Scientist: A proline stands out at this site, set between two cysteines in a loop of the target, diphthamide biosynthesis protein 3. The binder is an antibody Fv.

The target sequence is: MAVYHDEVEIEDFEYDEDTETYFYPCPCGDRFAITKEDLENGEEVATCPSCSLIVRVIYDKVSTGHIITTL

The starting heavy and light chains are: VH: DVQLQESGPSLVKPSQTLSLTCSVTGDTITFARWSWIRKFPGNRLEYMGYVFYDGDTGYNPSLKSRISITRDTSKNQYYLDLNSVTTEDTATYYCANGSLSYWGQGTLVTVSA VL: DIVLTQSPATLSVTPGNSVSLSCRASQSVKPLLHWYQQKSHESPRLLIKYISESMSGIPSRFRGRGRGTRFRLSINSVETEDFGMYFCQQSYSDNYTFGGGTKLEIK

Co-folded model of the target and the binder:
């Protein structure tokens, strides 16, 4: 079972259009990241490349698991 | 501002353990990974691994049988031990923070009989 | 392992001209692709993180771009202090890898 540093609503992430990535501040000074494609594939974990912390991303999912509507 | 400095021997004999220290100033070892990287002759960079503030580690699979990265938060230092070295381990060794945005000056370690 | 292939290995340029350095990843690493400069006898310096985000103090003539597995570092109007080695690096996996580097040298 994963131990999340926090659970964060996708609306609280900052979206970068160039990379199609959602970012959220990490205590280590870097950022948690999850891509639009990852969300569309049902991923709910944003990771930080500079530390081992993770956050759970809260967003609406389609029940079929094939189509994710981004909020 | 974060400063990192490598220290340790510049010459190690084959089959011995290479041991280096990274001293961190201007910040404490918290929440981030603290990394070791080396640069071989010929300008190839290799990430060696990290230690996290809680002691958790991640190692380059090619080194996993020989490497240990540890830390001492009371001294604000972290360490590299590389066992059973050969001449192929001759390189400049760097310590760096988790995002690899702050690097030490580097220390050349030569493995030679 | 994620392999990063940089090309060309050496790029000769007259100061004032513009160049583009290539990095190709063996799989998608977006957005976790970063660029470093290393001059002789110096430690690597992070220039660009997250494909296109310039670090503080980096001249605006350095720009990163990329999509999918193909990434580029552009240097507009190269200056004499820009000569040296350039590396791309991925942090998509915990086992970070670097490209083999491009040497930028005076023509």
């Amino acid at each position: 079972m994963a131990v999340y540093h926090d659970e964060v609503e996708i609306e609280d992430f900052e979206y970068d259009e160039d990379t199609e990535t959602y970012f959220y501040p990490c205590p280590c000074g870097d950022r948690f990241a999850i891509t639009k494609e990852d969300l569309e594939n049902g991923e709910e974990v944003a990771t930080c490349p500079s530390c081992s912390l993770i956050v759970r991303v809260i967003y609406d999912k389609v029940s079929t698991g094939h189509i994710i509507t981004t909020l | 501002d974060v400063q990192l400095q490598e220290s340790g021997p510049s010459l190690v004999k084959p089959s011995q353990t290479l041991s280096l220290t990274c001293s961190v100033t201007g910040d404490t070892i918290t929440f981030a990974r603290w990394s070791w990287i080396r640069k071989f002759p010929g300008n190839r960079l290799e990430y060696m691994g990290y230690v996290f503030y809680d002691g958790d580690t991640g190692y380059n699979p090619s080194l996993k049988s020989r490497i240990s990265i540890t830390r001492d938060t009371s001294k604000n230092q972290y360490y590299l031990d590389l066992n059973s070295v050969t001449t192929e381990d001759t390189a400049t060794y760097y310590c760096a923070n988790g995002s690899l945005s702050y690097w030490g000056q580097g220390t050349l370690v030569t493995v030679s009989a | 392992d994620i392999v990063l292939t940089q090309s060309p290995a050496t790029l000769s340029v007259t100061p004032g001209n513009s160049v583009s350095l290539s990095c190709r990843a063996s799989q998608s690493v977006k957005p976790l692709l970063h660029w470093y400069q290393q001059k002789s006898h110096e430690s690597p310096r992070l220039l660009i993180k997250y494909i296109s985000e310039s670090m503080s103090g980096i001249p605006s003539r350095f720009r990163g771009r990329g999509r999918g597995t193909r990434f580029r570092l552009s240097i507009n109007s190269v200056e004499t202090e820009d000569f040296g080695m350039y590396f791309c690096q991925q942090s998509y996996s915990d086992n970070y890898t670097f490209g083999g580097g491009t040497k930028l040298e005076i023509k």

Colleague: Every structure and binding effect here is a prediction, with no experiment behind it. Numbering runs sequentially along each chain, not by an antibody scheme. I call binder residues heavy or light; the others, like that proline, Pro49, are the target's.

Scientist: Light Glu53, in CDR-L2, forms a salt bridge with Arg31. What does E53F do?

Colleague: It is predicted to destabilize the complex severely, and no reliable pose emerges. Phenylalanine cannot supply the negative charge that Arg31 probably needs opposite it.

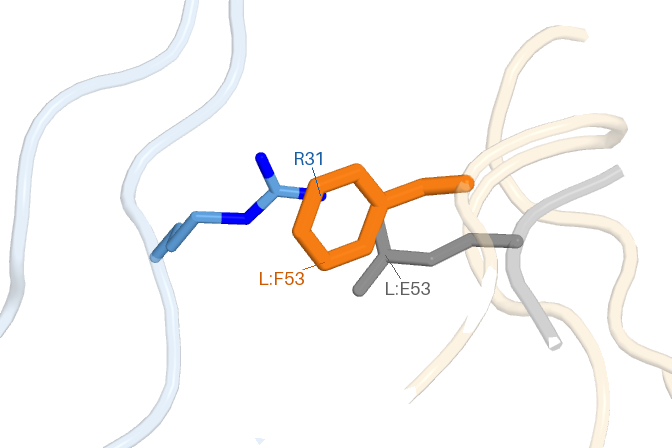
Light E53F beside Arg31, with the old side chain gray, the new one orange and target residues blue. The close-ups each come from a single predicted structure, whose polar contacts are dashed; some don't hold up in repeat predictions, and the text doesn't count them.

Scientist: Nearby, light Ile51 rests against Thr19. How does I51L compare?

Colleague: It ranks lower. Leucine still meets Thr19, and light Tyr50 gains packing against Asp30, but light Lys30 loses its salt bridge to Glu20. Moving the side chain's branch point may shift the neighboring loops.

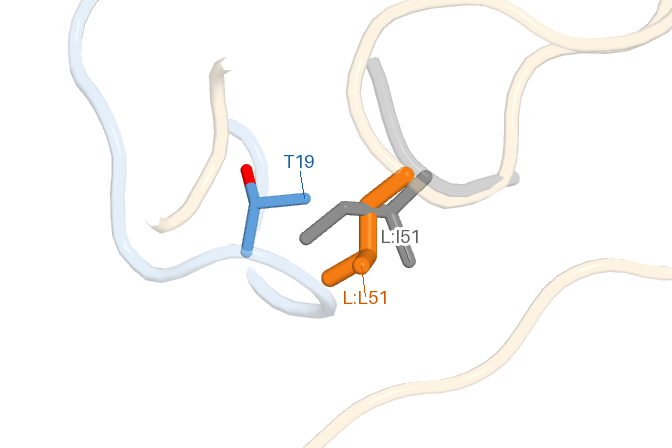
Light I51L with target Thr19.

Scientist: Light Ser52, in the same loop, only grazes Asp18. What about S52P?

Colleague: That is a large predicted loss, with no dependable placement of the binder. Since serine contributes little contact, the likely trouble is proline restricting the backbone of this tight turn.

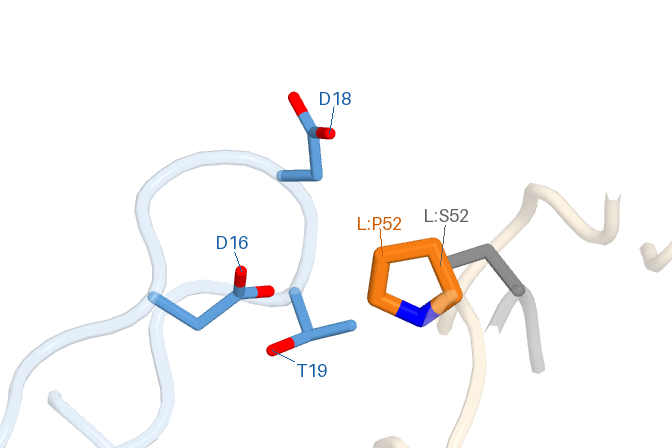
Light S52P with target Asp16, Asp18 and Thr19.

Scientist: And light S52N, replacing that same lightly touching serine?

Colleague: The ranking is essentially unchanged, so the starting design stays the running best. Asparagine just brushes Asp16, Asp18 and Thr19, apparently adding little. Light Lys30 trades Thr19 and Glu20 for packing on Thr35 and a salt bridge with Asp38.

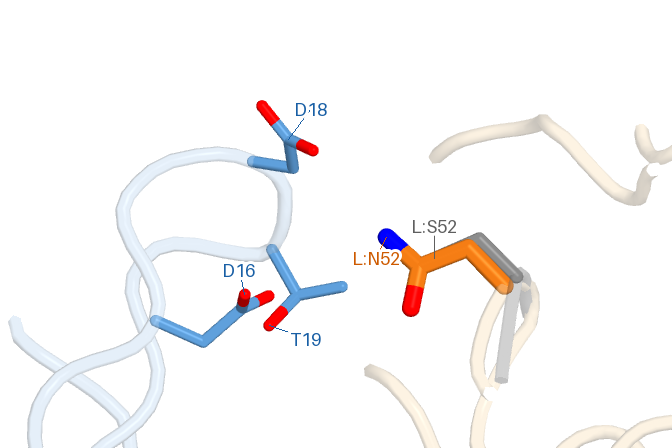
Light S52N with target Asp16, Asp18 and Thr19.

Scientist: In CDR-L1, light Pro31 lies against Thr19, Thr21 and Phe23. What happens with P31H?

Colleague: The variant ranks far lower and has no trustworthy pose. Histidine may fit poorly against that strand surface, and it gives up proline's hold on the loop backbone.

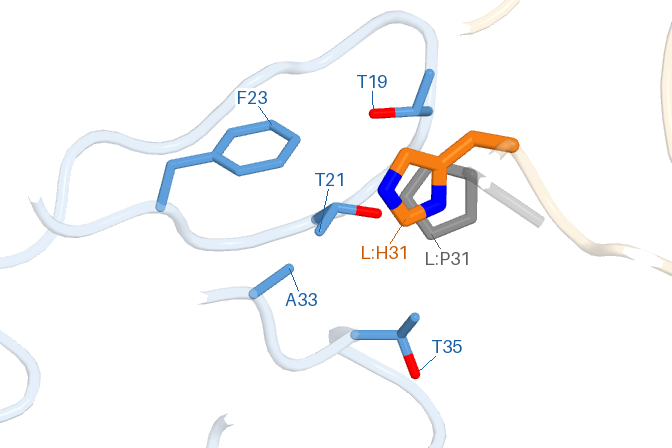
Light P31H with target Thr19, Thr21, Phe23, Ala33 and Thr35.

Scientist: Its neighbor, light Leu32, contacts Pro49. How does L32F fare?

Colleague: It is predicted to stabilize the complex and becomes the running best. Phenylalanine keeps Pro49 and also reaches Ala33, plausibly covering more nonpolar surface. That seems to outweigh losing the light Lys30 salt bridge to Glu20, heavy Phe52's packing on Leu53, and heavy Arg33's hydrogen bond to the Cys51 backbone.

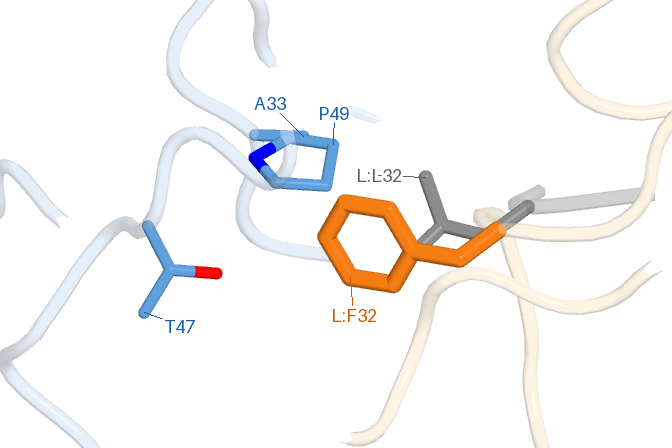
Light L32F with target Ala33, Thr47 and Pro49.

Scientist: Heavy Arg33, in CDR-H1, now hydrogen-bonds to Ser52 and the backbones of Pro49 and Ser50, while lying along Ser50 and Cys51. What does R33Y give?

Colleague: A steep predicted loss, and the pose becomes uncertain. Arginine is long and flexible and can donate hydrogen bonds in several directions, which a rigid tyrosine probably cannot reproduce around this loop.

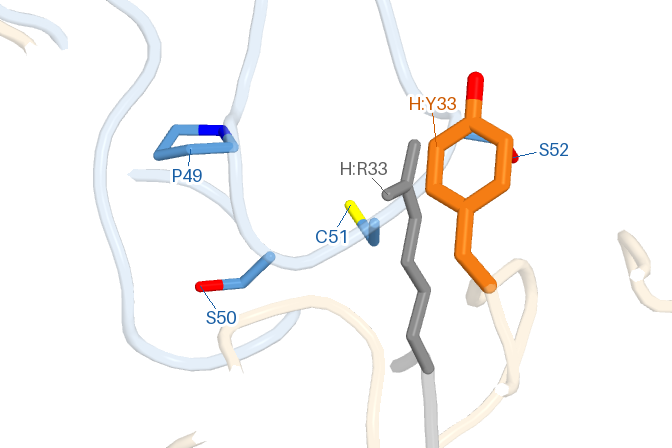
Heavy R33Y with target Pro49, Ser50, Cys51 and Ser52.

Scientist: In the running best, light Pro31 packs against Thr21. What about P31F?

Colleague: It ranks much lower, without a credible pose. As with histidine, a bulky ring seems a poor substitute for the compact one that constrains the backbone.

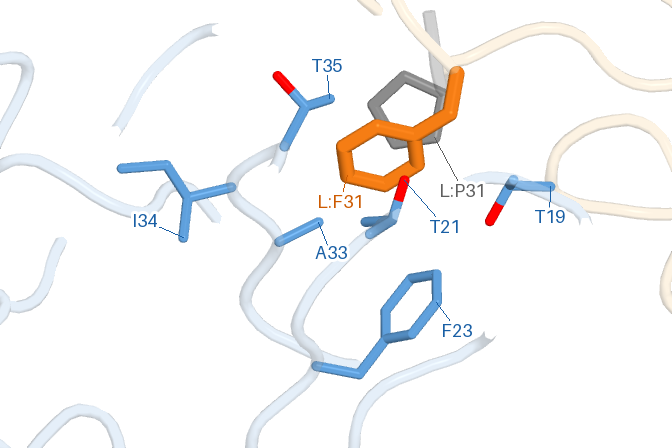
Light P31F, laid onto the earlier design's pose, with target Thr19, Thr21, Phe23, Ala33, Ile34 and Thr35.

Scientist: Light Tyr50, in CDR-L2, lies against Phe23, Asp30 and Arg31, and hydrogen-bonds to Asp30. How does Y50H do?

Colleague: This substitution is predicted to destabilize the complex greatly, leaving no convincing pose. Histidine is aromatic and polar too, but probably too short to cover that surface and still reach Asp30.

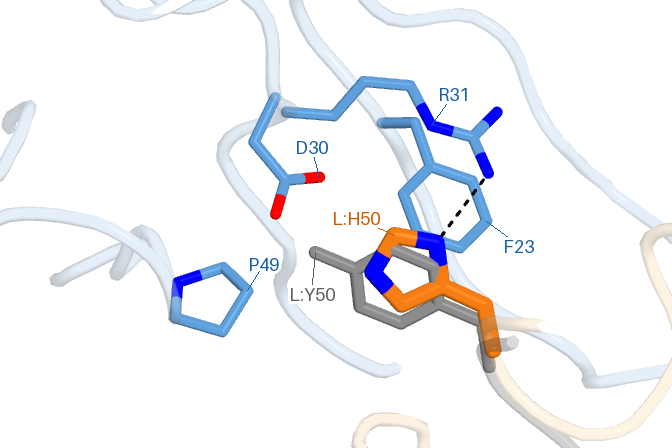
Light Y50H with target Phe23, Asp30, Arg31 and Pro49.

Scientist: What if light Pro31, resting on Thr21, changes through P31A?

Colleague: Another large predicted loss. Alanine still touches Thr21, so the contacts don't explain it. Excess bulk cannot be the whole story here, which points toward proline's rigidity or exact shape.

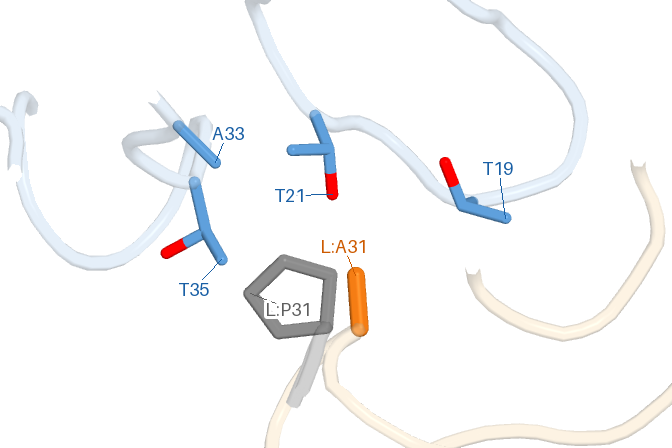
Light P31A with target Thr19, Thr21, Ala33 and Thr35.

Scientist: Light Phe32 covers Ala33 and Pro49. What does F32Y make of that?

Colleague: It ranks lower, so phenylalanine stays. Tyrosine keeps the packing and hydrogen-bonds to Thr47 and the Ala33 backbone, and the contacts lost with L32F return. The drop isn't evident from those contacts; perhaps stripping water from the hydroxyl costs more than its bonds repay.

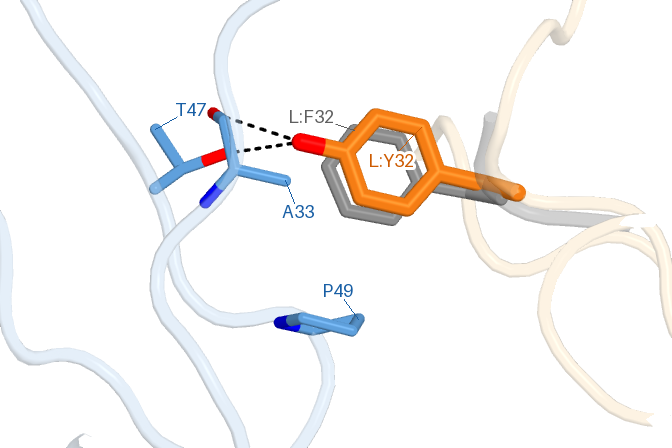
Light F32Y with target Ala33, Thr47 and Pro49.

Scientist: In CDR-H2, heavy Phe52 leans on Cys51. What comes of F52V?

Colleague: A predicted gain, carried forward alongside light Phe32. Valine hardly touches the target, just skimming Ser52, but heavy Arg33 recovers its hydrogen bond to the Cys51 backbone. The smaller side chain may give that arginine room to settle.

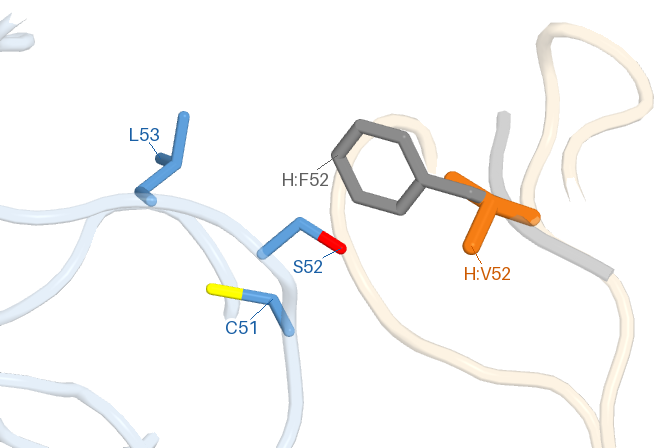
Heavy F52V with target Cys51, Ser52 and Leu53.

Scientist: Light Ser52 now brushes Asp18 and Thr19. How about S52H?

Colleague: The variant ranks higher and takes over as the running best. Histidine hydrogen-bonds to Asp16 and packs against Asp18, apparently engaging this acidic patch where serine and asparagine only approach it. Light Pro31 also regains Thr19 and Phe23. Against that, light Glu53 sits near the like-charged Asp16, and light Lys30 loses a hydrogen bond to the Thr19 backbone.

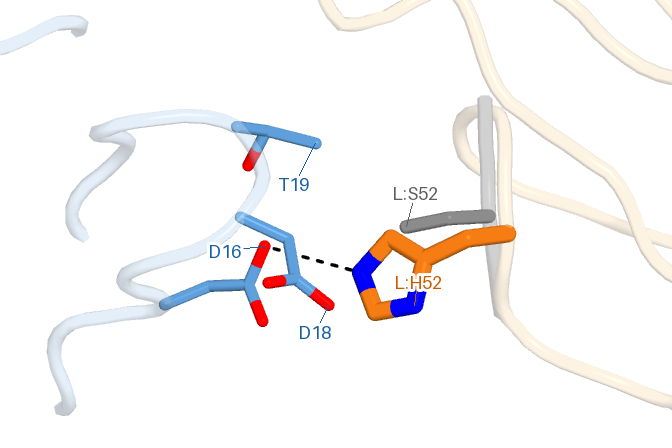
Light S52H with target Asp16, Asp18 and Thr19.

Scientist: Heavy Ser99, in CDR-H3, makes a backbone hydrogen bond to Ser50. What does S99H do?

Colleague: It is predicted to destabilize the complex. That bond disappears, and histidine makes only glancing contact with Cys28, Gly29, Asp30 and Ser50. A small residue probably lets the backbone come close enough to bond.

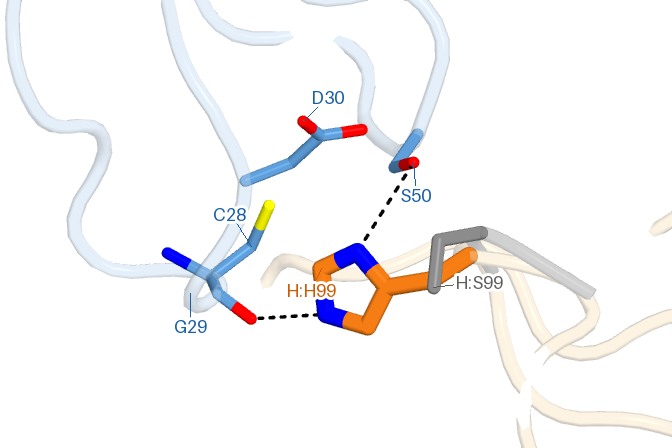
Heavy S99H with target Cys28, Gly29, Asp30 and Ser50.

Scientist: Heavy Val52 scarcely meets the target's Ser52. What if V52F restores the original residue?

Colleague: That ranks lower, and valine remains. The ring packs on Cys51 again and light Ser91 gains contact with Pro49, but heavy Arg33 loses its bond to the Cys51 backbone. The swap reads consistently in both directions, supporting the idea that the ring hinders the arginine.

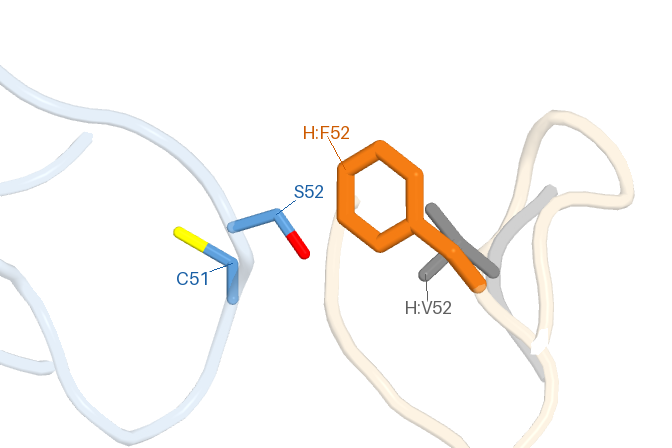
Heavy V52F with target Cys51 and Ser52.

Scientist: With light Pro31 again against Thr19, Thr21 and Phe23, how does P31S fare?

Colleague: The predicted loss is large. Serine keeps Thr19 and hydrogen-bonds to Thr21 but gives up Phe23. Light Lys30 gains Thr35 and a salt bridge with Asp38, and light Arg67 pairs with Glu20. These additions apparently cannot replace proline's shape and stiffness, which every replacement tried here lacks.

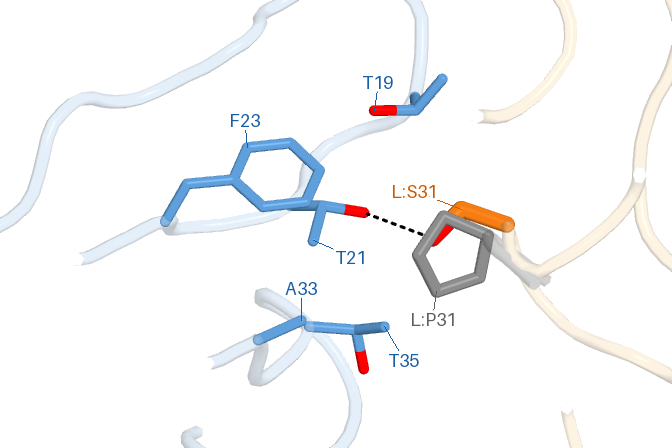
Light P31S with target Thr19, Thr21, Phe23, Ala33 and Thr35.

Scientist: Which design comes out best overall?

Colleague: The one combining light L32F, heavy F52V and light S52H. It ranks far higher than the start, and its interface is predicted with confidence.

Its sequences are: VH: DVQLQESGPSLVKPSQTLSLTCSVTGDTITFARWSWIRKFPGNRLEYMGYVVYDGDTGYNPSLKSRISITRDTSKNQYYLDLNSVTTEDTATYYCANGSLSYWGQGTLVTVSA VL: DIVLTQSPATLSVTPGNSVSLSCRASQSVKPFLHWYQQKSHESPRLLIKYIHESMSGIPSRFRGRGRGTRFRLSINSVETEDFGMYFCQQSYSDNYTFGGGTKLEIK

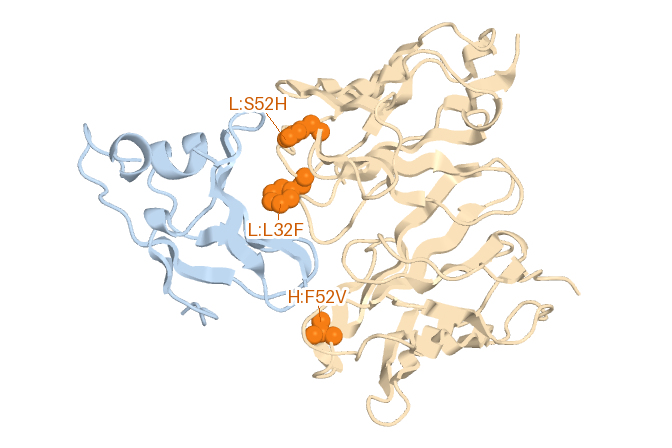
The whole final complex, with the target pale blue, the binder pale orange and side chains that differ from the start as orange spheres.

Scientist: So what does this target want from a binder?

Colleague: Around the loop from Pro49 to Cys51, the predictions favor hydrogen bonds to the target's backbone, supplied by heavy Arg33 and light Tyr96, with a small heavy Ser99 bonding to Ser50. They favor valine over phenylalanine at heavy 52, and a nonpolar aromatic ring at light 32 spanning Ala33 and Pro49. Heavy Phe31 covers Pro27 and Leu53, though neither it nor light Tyr96 is varied here.

Along the strands, they favor proline at light 31 against Thr21 and Phe23, tyrosine at light 50 reaching Asp30, and isoleucine at light 51 by Thr19. The charged edge suits histidine at light 52, facing Asp16 and Asp18, and glutamate at light 53, facing Arg31.

They disfavor replacing light Pro31, putting proline at light 52, adding a hydroxyl to light Phe32, and placing rings at heavy 33, heavy 99 or light 53. Extra contacts alone are a poor guide, since several variants gain hydrogen bonds or salt bridges and still rank lower.